The starting design is a 112-residue nanobody (VHH) that sits against a helix and a neighbouring strand of its target, an acylphosphatase from Alphaproteobacteria. No design here has been made or assayed; all structures and binding effects are computed.

Target sequence: MVEDRIARRITVIGKVQGVWFRAWTIEQATAIGGIDGWVRNRMDGSVEALAAGPADKVEALIAKLHEGSPASRVDRVEVEDTPGIVGPGFVQKPTV

Starting design: EVQLVESGGGLVQAGGSLRLSCVASGITVEDSALAWYRQPPGNERDWVATIIRKYTTYADSVKGRFTVSRDNAKNTLYLQMNSLEPEDTATYYCWDSYNQIWGQGTLVTVSS

Here is the predicted structure of the unmutated complex.
């Protein structure tokens, strides 16, 4: 059974800050379409995103996050289910 | 207990082919977000390919030469590597993003 809408918390670990990763993630989410959420840097050096939308679109974004922005090096991508509620659009949030 | 076990590595001459396997237990490969990574000797780990449902993505360095796939009946992830180059020498790992588990790796050595 295909889920209509899911939400995932995604943590990208590697050389992922200072490499335009957040802007790139917004571009990918926008290009895929139908994804609400956000992306931000964390002080531990990782990039965190929350993505909500149709399952196939969220999964497409997760696949792109393994690749990462051109200048990045992604060591791994961790994904968790989340009850997270997000407004419309995919935006950048402040570093935490 | 989730476990990923890679196999199929070995010594191969440049231009040759090799198929790596990653046998999973405790998960269903069809329902997971799986990727291949590689770590060349003395270097950092690099992403190679990802498969999630119908989506497959590849690093530019391997596009057209490597193919990721899975056999759901055998609960196994594959990496078919063709036209191998010495630069493909590395330990290859499978990764499960949902369960956050690495395999132990399988060594591929490509000689000129």

Residues are numbered sequentially along each chain, not by an antibody scheme. The binder's CDR2 loop covers the helix: T50 lies against target A63 and H66, I52 against target E59, I62 and A63, and Y55 against target D56 and A60, while R53 forms a salt bridge with target E59. CDR3 follows the strand from target R76 to V79, using binder W95, S97, Y98 and Q100. From the binder framework, W47 meets target H66 and E67, Y37 meets target D75, W102 meets target R76, and E44 and D46 pair with target R73. Each trial mutates the reference, meaning the best design so far.

In trial 1, swapping N99→G into the starting design boosts predicted binding. Neither residue at this CDR3 position keeps a contact with the target, but its neighbours gain some. Binder Y98 now packs against and hydrogen-bonds to target R8, and binder S97 rests on target V79, while binder T50 loses target A63. Glycine allows backbone angles that other residues disfavor, which may let the loop settle against the target. The mutant becomes the reference.

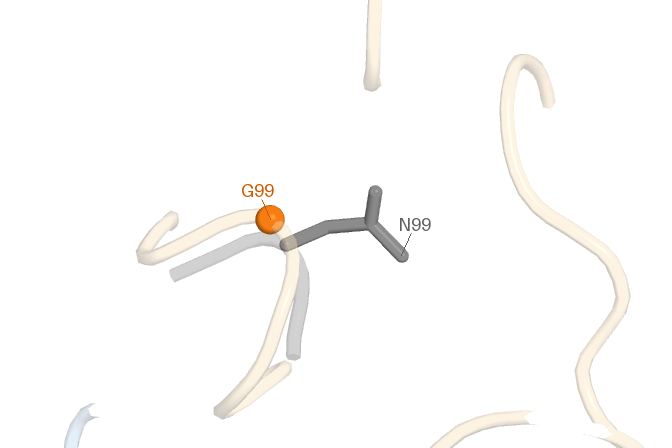
The N99→G site, with no target residue near enough to draw; close-ups show the old side chain in gray, the new one in orange and target residues in blue. The close-ups each come from a single predicted structure, whose polar contacts are dashed; a bond that most other predictions lack is treated as absent in the text.

In trial 2, Y55→M greatly weakens predicted binding. In the reference, this CDR2 tyrosine lies across target D56, E59 and A60 and hydrogen-bonds to the D56 backbone. Methionine retains only the contact with A60. The broad ring and its hydroxyl probably fit this end of the helix in a way that a thin, flexible side chain cannot. Y55 stays.

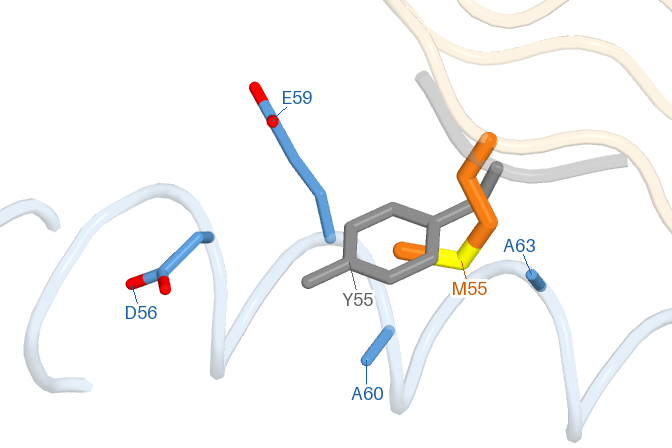
Y55→M with target D56, E59, A60 and A63.

Per the model, Q100→K in trial 3 probably boosts affinity for the target. The CDR3 glutamine touches only target E78. Lysine keeps that contact and extends to target E80, with which it forms a salt bridge. A long, positively charged side chain appears well matched to this acidic stretch of strand. K100 joins G99 in the reference.

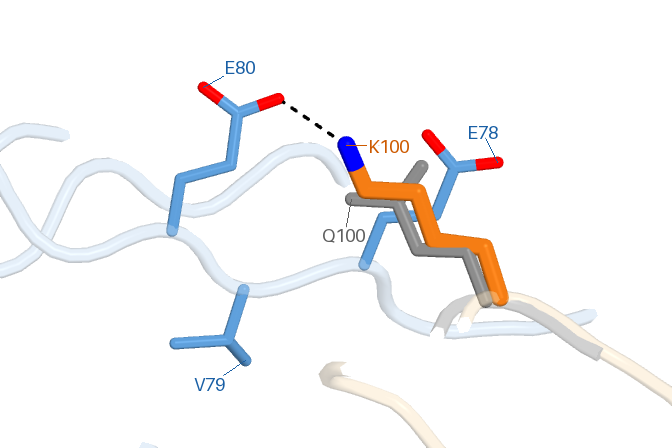
Q100→K beside target E78, V79 and E80.

The model output for trial 4, I52→P, is severely impaired binding. Isoleucine sits against target E59, I62 and A63, whereas the proline mutant cannot be placed reliably on the target, so its contacts are unknown. Proline restricts the backbone and lacks an amide hydrogen, and may therefore distort CDR2. The mutation is dropped.

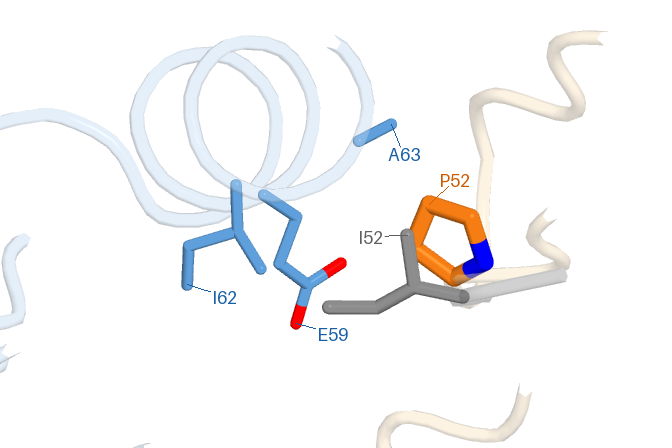
I52→P with target E59, I62 and A63.

Introduced into the reference in trial 5, Y98→H impairs modelled binding. Histidine preserves the packing of this CDR3 position on target V79 but gives up both the hydrogen bond and the packing that tyrosine makes with target R8. The smaller ring is probably too short to reach the arginine. Y98 is retained.

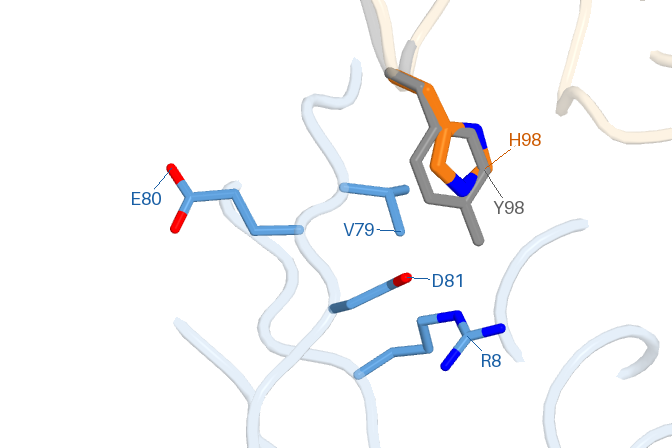
Y98→H near target R8, V79, E80 and D81.

In trial 6, S97→E sharply weakens computed binding. This CDR3 serine links both parts of the site: it hydrogen-bonds to target H66 on the helix and to the backbone of target V77 on the strand, and it packs against target V79 while pairing with it backbone to backbone. The glutamate mutant has no dependable bound structure. A longer, charged side chain plausibly does not fit this junction, and S97 remains.

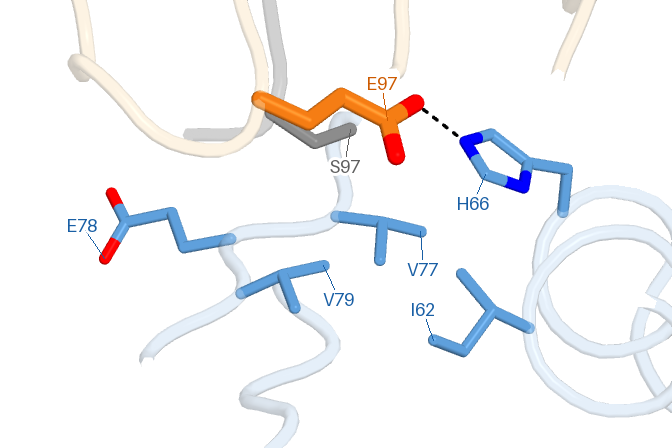
S97→E among target I62, H66, V77, E78 and V79.

According to the model, A33→G in trial 7 probably lowers affinity. The alanine, in CDR1, only grazes target I62, and glycine makes no lasting contact. Elsewhere, binder E44 stops packing against target R73. These small changes do not clearly explain the result, although the methyl group may fill a little space or steady the backbone. The reference keeps A33.

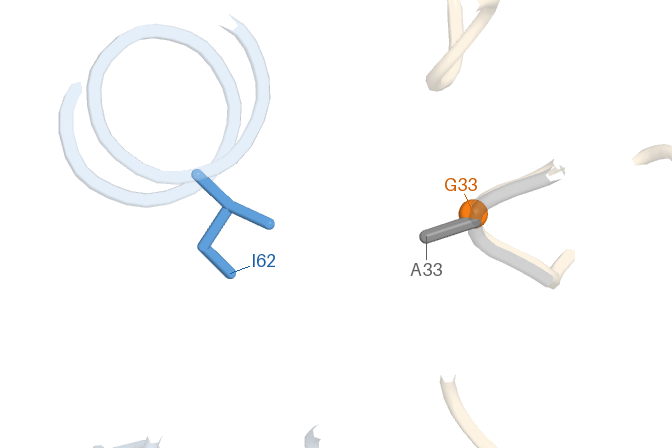
A33→G with target I62.

For S97→M in trial 8, the model returns strongly impaired binding. Methionine keeps the backbone pairing with target V79 and packs against target H66, V77 and V79, but it loses serine's hydrogen bonds to H66 and the V77 backbone. Binder Y37 and Y98 gain packing on target R76 and E80, respectively, and binder T50 gains a hydrogen bond to target H66. The added contacts apparently cannot replace the fit of a small polar residue, and the mutation is discarded.

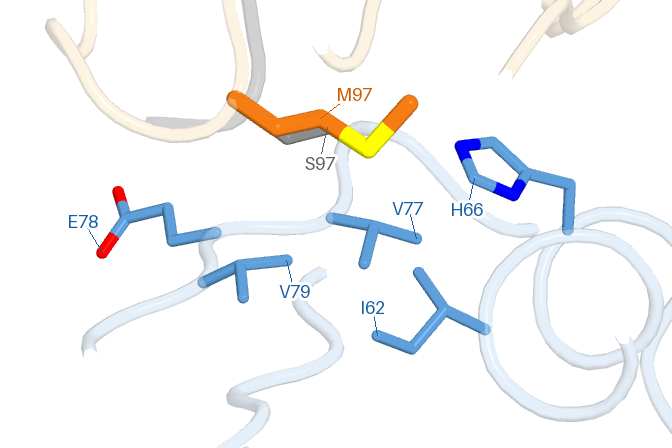
S97→M with target I62, H66, V77, E78 and V79.

Swapped into the reference in trial 9, W95→R greatly impairs predicted binding. The CDR3 tryptophan spreads over target R76, V77 and E78 and hydrogen-bonds to the V77 backbone. Arginine trades all this for a salt bridge with target E78 and brings its positive charge close to target R76. Binder S97 also loses its packing on target V79. Lost ring contact and charge repulsion likely outweigh the new ion pair, and W95 stays.

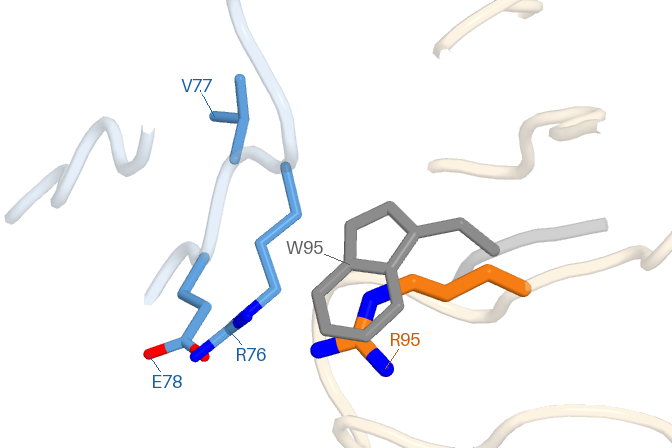
W95→R against target R76, V77 and E78.

In trial 10, Y55→R is predicted to weaken binding substantially. No trustworthy placement emerges for the mutant, so there are no new contacts to compare with those of tyrosine on target D56, E59 and A60. Nearby acidic residues are evidently not enough to favor arginine. Together with the methionine result, this suggests that the position depends on tyrosine's shape and hydrogen bond. The reference is unchanged.

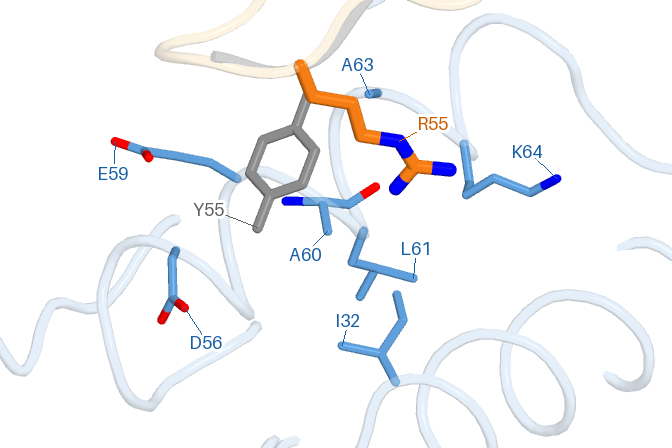
Y55→R, overlaid on the earlier design's pose, with target residues including D56, E59, A60 and A63.

Per the model, W95→I in trial 11 probably lowers affinity by a wide margin. Isoleucine only brushes target D75, giving up the packing along target R76 to E78 and the hydrogen bond to the V77 backbone. Binder Y37 gains packing and a hydrogen bond with target H66, but binder R45 approaches the like-charged target R76 and binder S97 no longer packs against target V79. Hydrophobicity alone seems insufficient here, and the mutation is not kept.

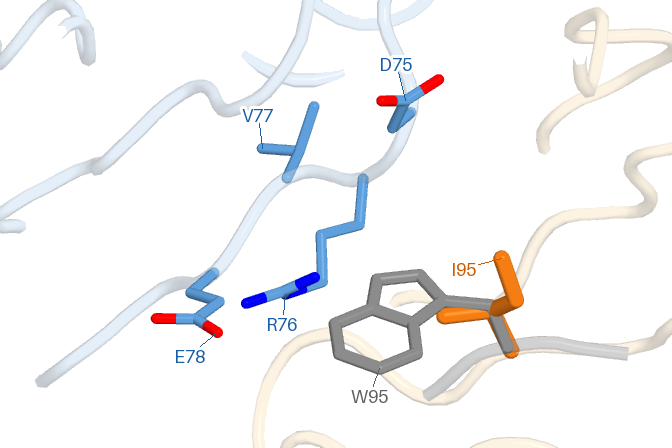
W95→I with target D75, R76, V77 and E78.

The model output for trial 12, Y98→S, is much poorer binding. Serine loses target R8 altogether and makes only glancing contact with target V79. Histidine, which still packs against V79, costs less. The comparison suggests that tyrosine contributes in two ways, by covering the valine with a ring and by reaching the arginine. Y98 remains in place.

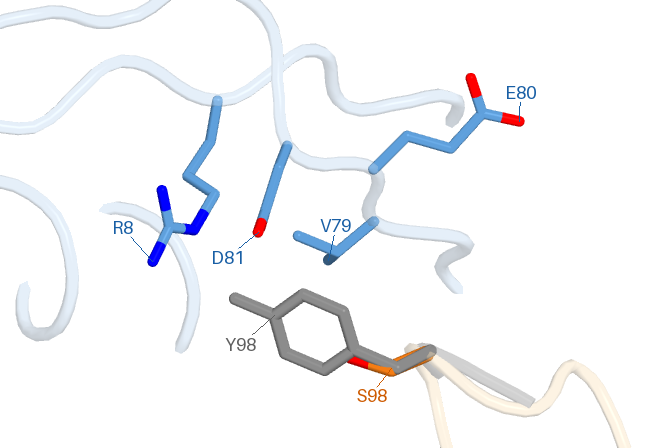
Y98→S near target R8, V79, E80 and D81.

Placed in the reference in trial 13, W95→E severely impairs computed binding. Glutamate is still modelled with a hydrogen bond to the backbone of target V77, but the packing across target R76, V77 and E78 is gone. That bond therefore seems inadequate without a broad ring, and a negative charge near target E78 may add to the cost. The mutation is set aside.

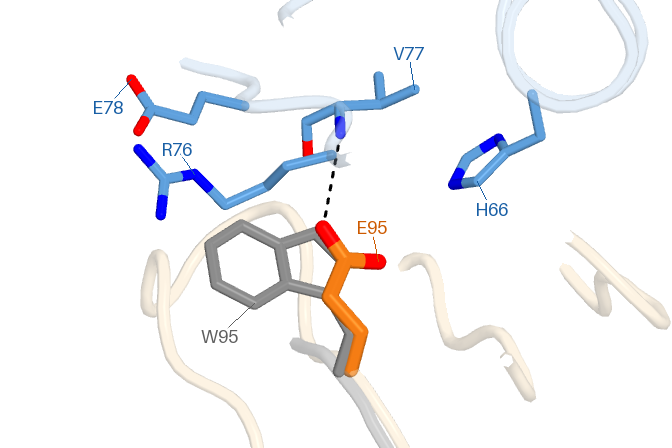
W95→E with target H66, R76, V77 and E78.

In trial 14, S97→T greatly weakens modelled binding. Threonine retains the hydrogen bond to target H66 and the backbone pairing with target V79, and it packs along target V77 to V79. However, the hydrogen bond to the V77 backbone disappears, and binder D60 comes near the similarly charged target E67. Even one extra methyl group may be enough to displace the hydroxyl or shift the binder. The reference keeps S97.

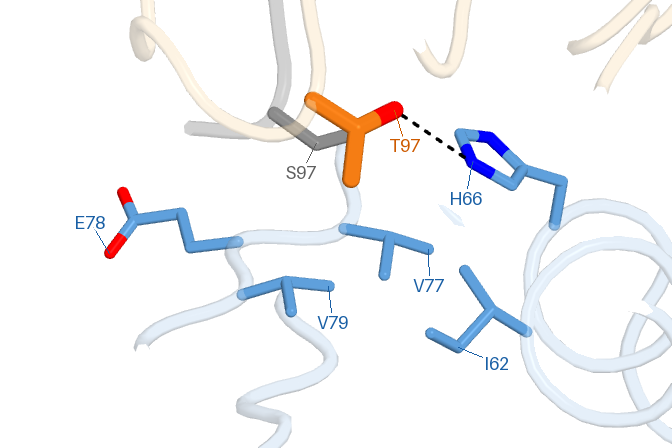
S97→T among target I62, H66, V77, E78 and V79.

The model indicates that K100→N in trial 15 probably lowers affinity steeply. Lysine lies along target E78 and E80 and pairs with the latter, while the asparagine mutant's position on the target is too uncertain to assign contacts. A short, neutral side chain cannot form that salt bridge and may also fall short of E78, which the earlier glutamine reaches. K100 is retained.

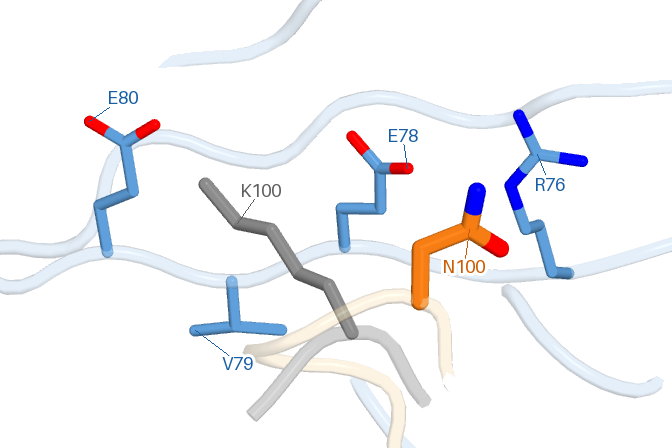
K100→N beside target R76, E78, V79 and E80.

For I52→V in trial 16, the model returns improved binding. Valine, one carbon smaller, stays against target E59 and A63 but no longer touches target I62, and binder E44 loses its packing on target R73. The contacts do not explain the gain. One possibility is that valine lets CDR2 sit more comfortably on the helix while preserving a backbone shape that proline would disturb. V52 enters the reference alongside G99 and K100.

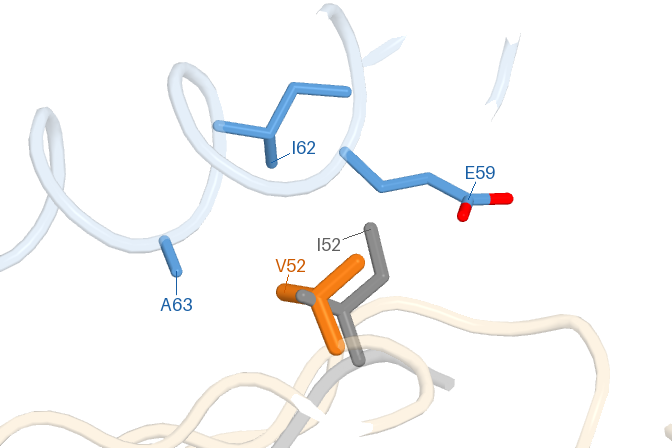
I52→V with target E59, I62 and A63.

Swapped into this new reference in trial 17, T50→N impairs predicted binding. Both residues rest against target H66, and asparagine adds a hydrogen bond to the backbone of target A63, so the contacts alone do not account for the decline. Removing water from the amide may cost more than the bond returns, or the branched threonine may support CDR2 better. T50 stays.

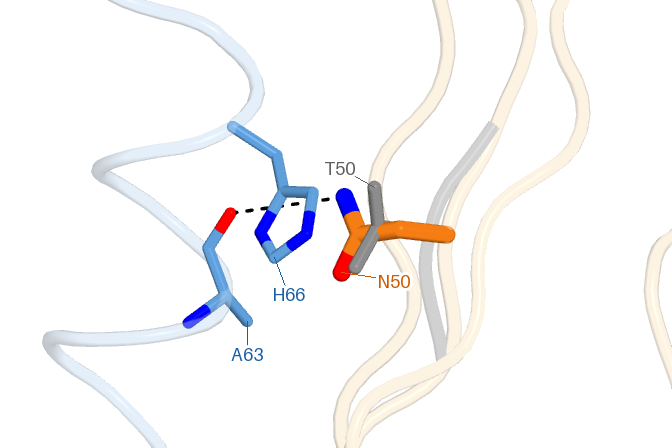
T50→N next to target A63 and H66.

In trial 18, S97→K is expected to weaken binding drastically. The model finds no convincing arrangement of the complex, in contrast to serine's defined hydrogen bonds with target H66, V77 and V79. Acidic, basic, hydrophobic and slightly larger polar replacements all fare badly, which points to size and hydrogen-bond geometry, more than charge, as the constraint. The mutation is dropped.

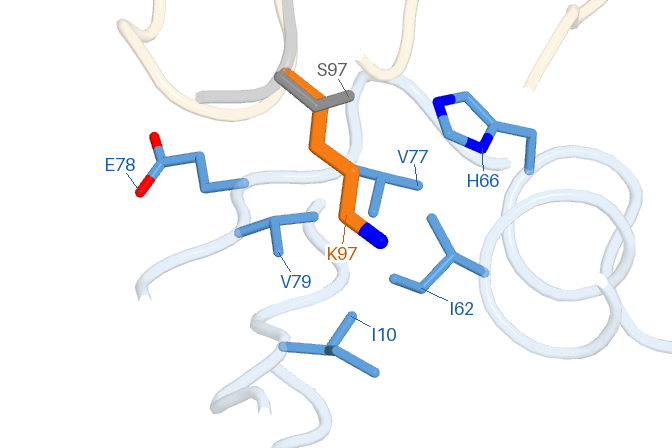
S97→K, overlaid on the earlier design's pose, with target I10, I62, H66, V77, E78 and V79.

Per the model, W95→Y in trial 19 probably leaves affinity about the same. Tyrosine keeps the packing on target R76 and the hydrogen bond to the backbone of target V77. It loses packing on target V77 and E78, as binder S97 does on target V79, at little apparent cost. Set against arginine, isoleucine and glutamate, this suggests that the position needs an aromatic ring carrying a hydrogen-bond donor. With no clear gain, the reference keeps W95.

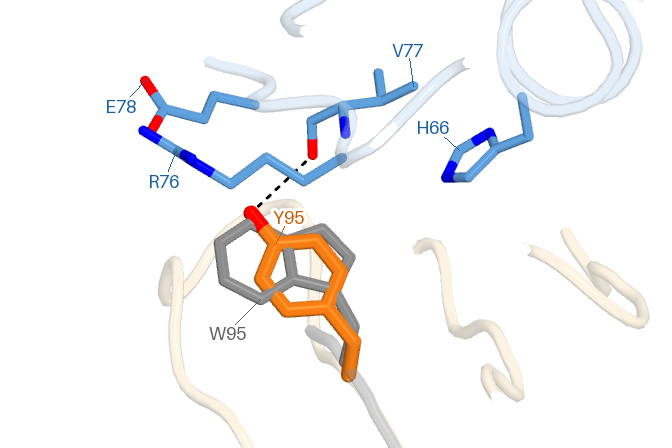
W95→Y with target H66, R76, V77 and E78.

The best design overall is I52→V/N99→G/Q100→K. It is predicted to bind far better than the starting design, and its interface is modelled with confidence.

Final design: EVQLVESGGGLVQAGGSLRLSCVASGITVEDSALAWYRQPPGNERDWVATIVRKYTTYADSVKGRFTVSRDNAKNTLYLQMNSLEPEDTATYYCWDSYGKIWGQGTLVTVSS

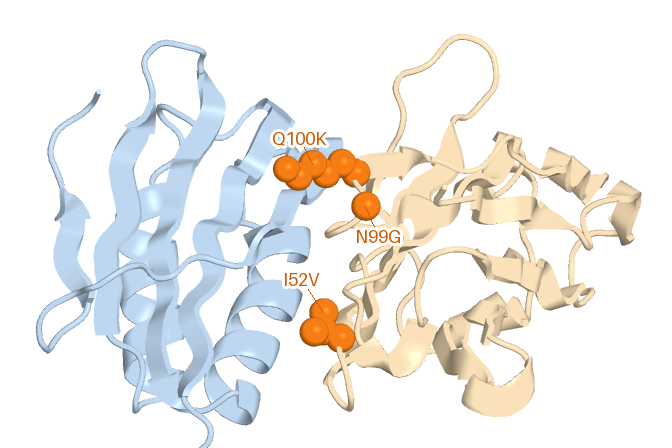
The whole final complex, with the target in pale blue, the binder in pale orange and the positions changed by I52→V/N99→G/Q100→K as orange spheres.

The predictions favor a binder that holds the target's strand with CDR3 and its helix with CDR2. Along the strand, binder position 95 calls for tryptophan or tyrosine, lying on target R76 and hydrogen-bonding to the backbone of target V77. Position 97 calls for serine, which connects target H66 to the strand. Tyrosine at 98 spans target R8 and V79, glycine at 99 appears to help it do so, and lysine at 100 complements target E78 and E80.

On the helix, the predictions favor tyrosine at binder position 55 against target D56, E59 and A60, a compact valine at 52 against target E59 and A63, and threonine at 50 against target H66. Alanine is preferred to glycine at binder position 33. The salt bridges from binder R53 to target E59 and from binder E44 to target R73 persist, as does the packing of binder Y37, W47 and W102, although no trial tests these residues directly.

The changes to avoid, by the same predictions, are enlarging binder S97, removing the aromatic ring at 55, 95 or 98, placing proline at 52 and using a short, neutral residue at 100. Extra contacts or a new salt bridge are unlikely to help where they displace a well-seated ring or a hydrogen bond to the target's backbone.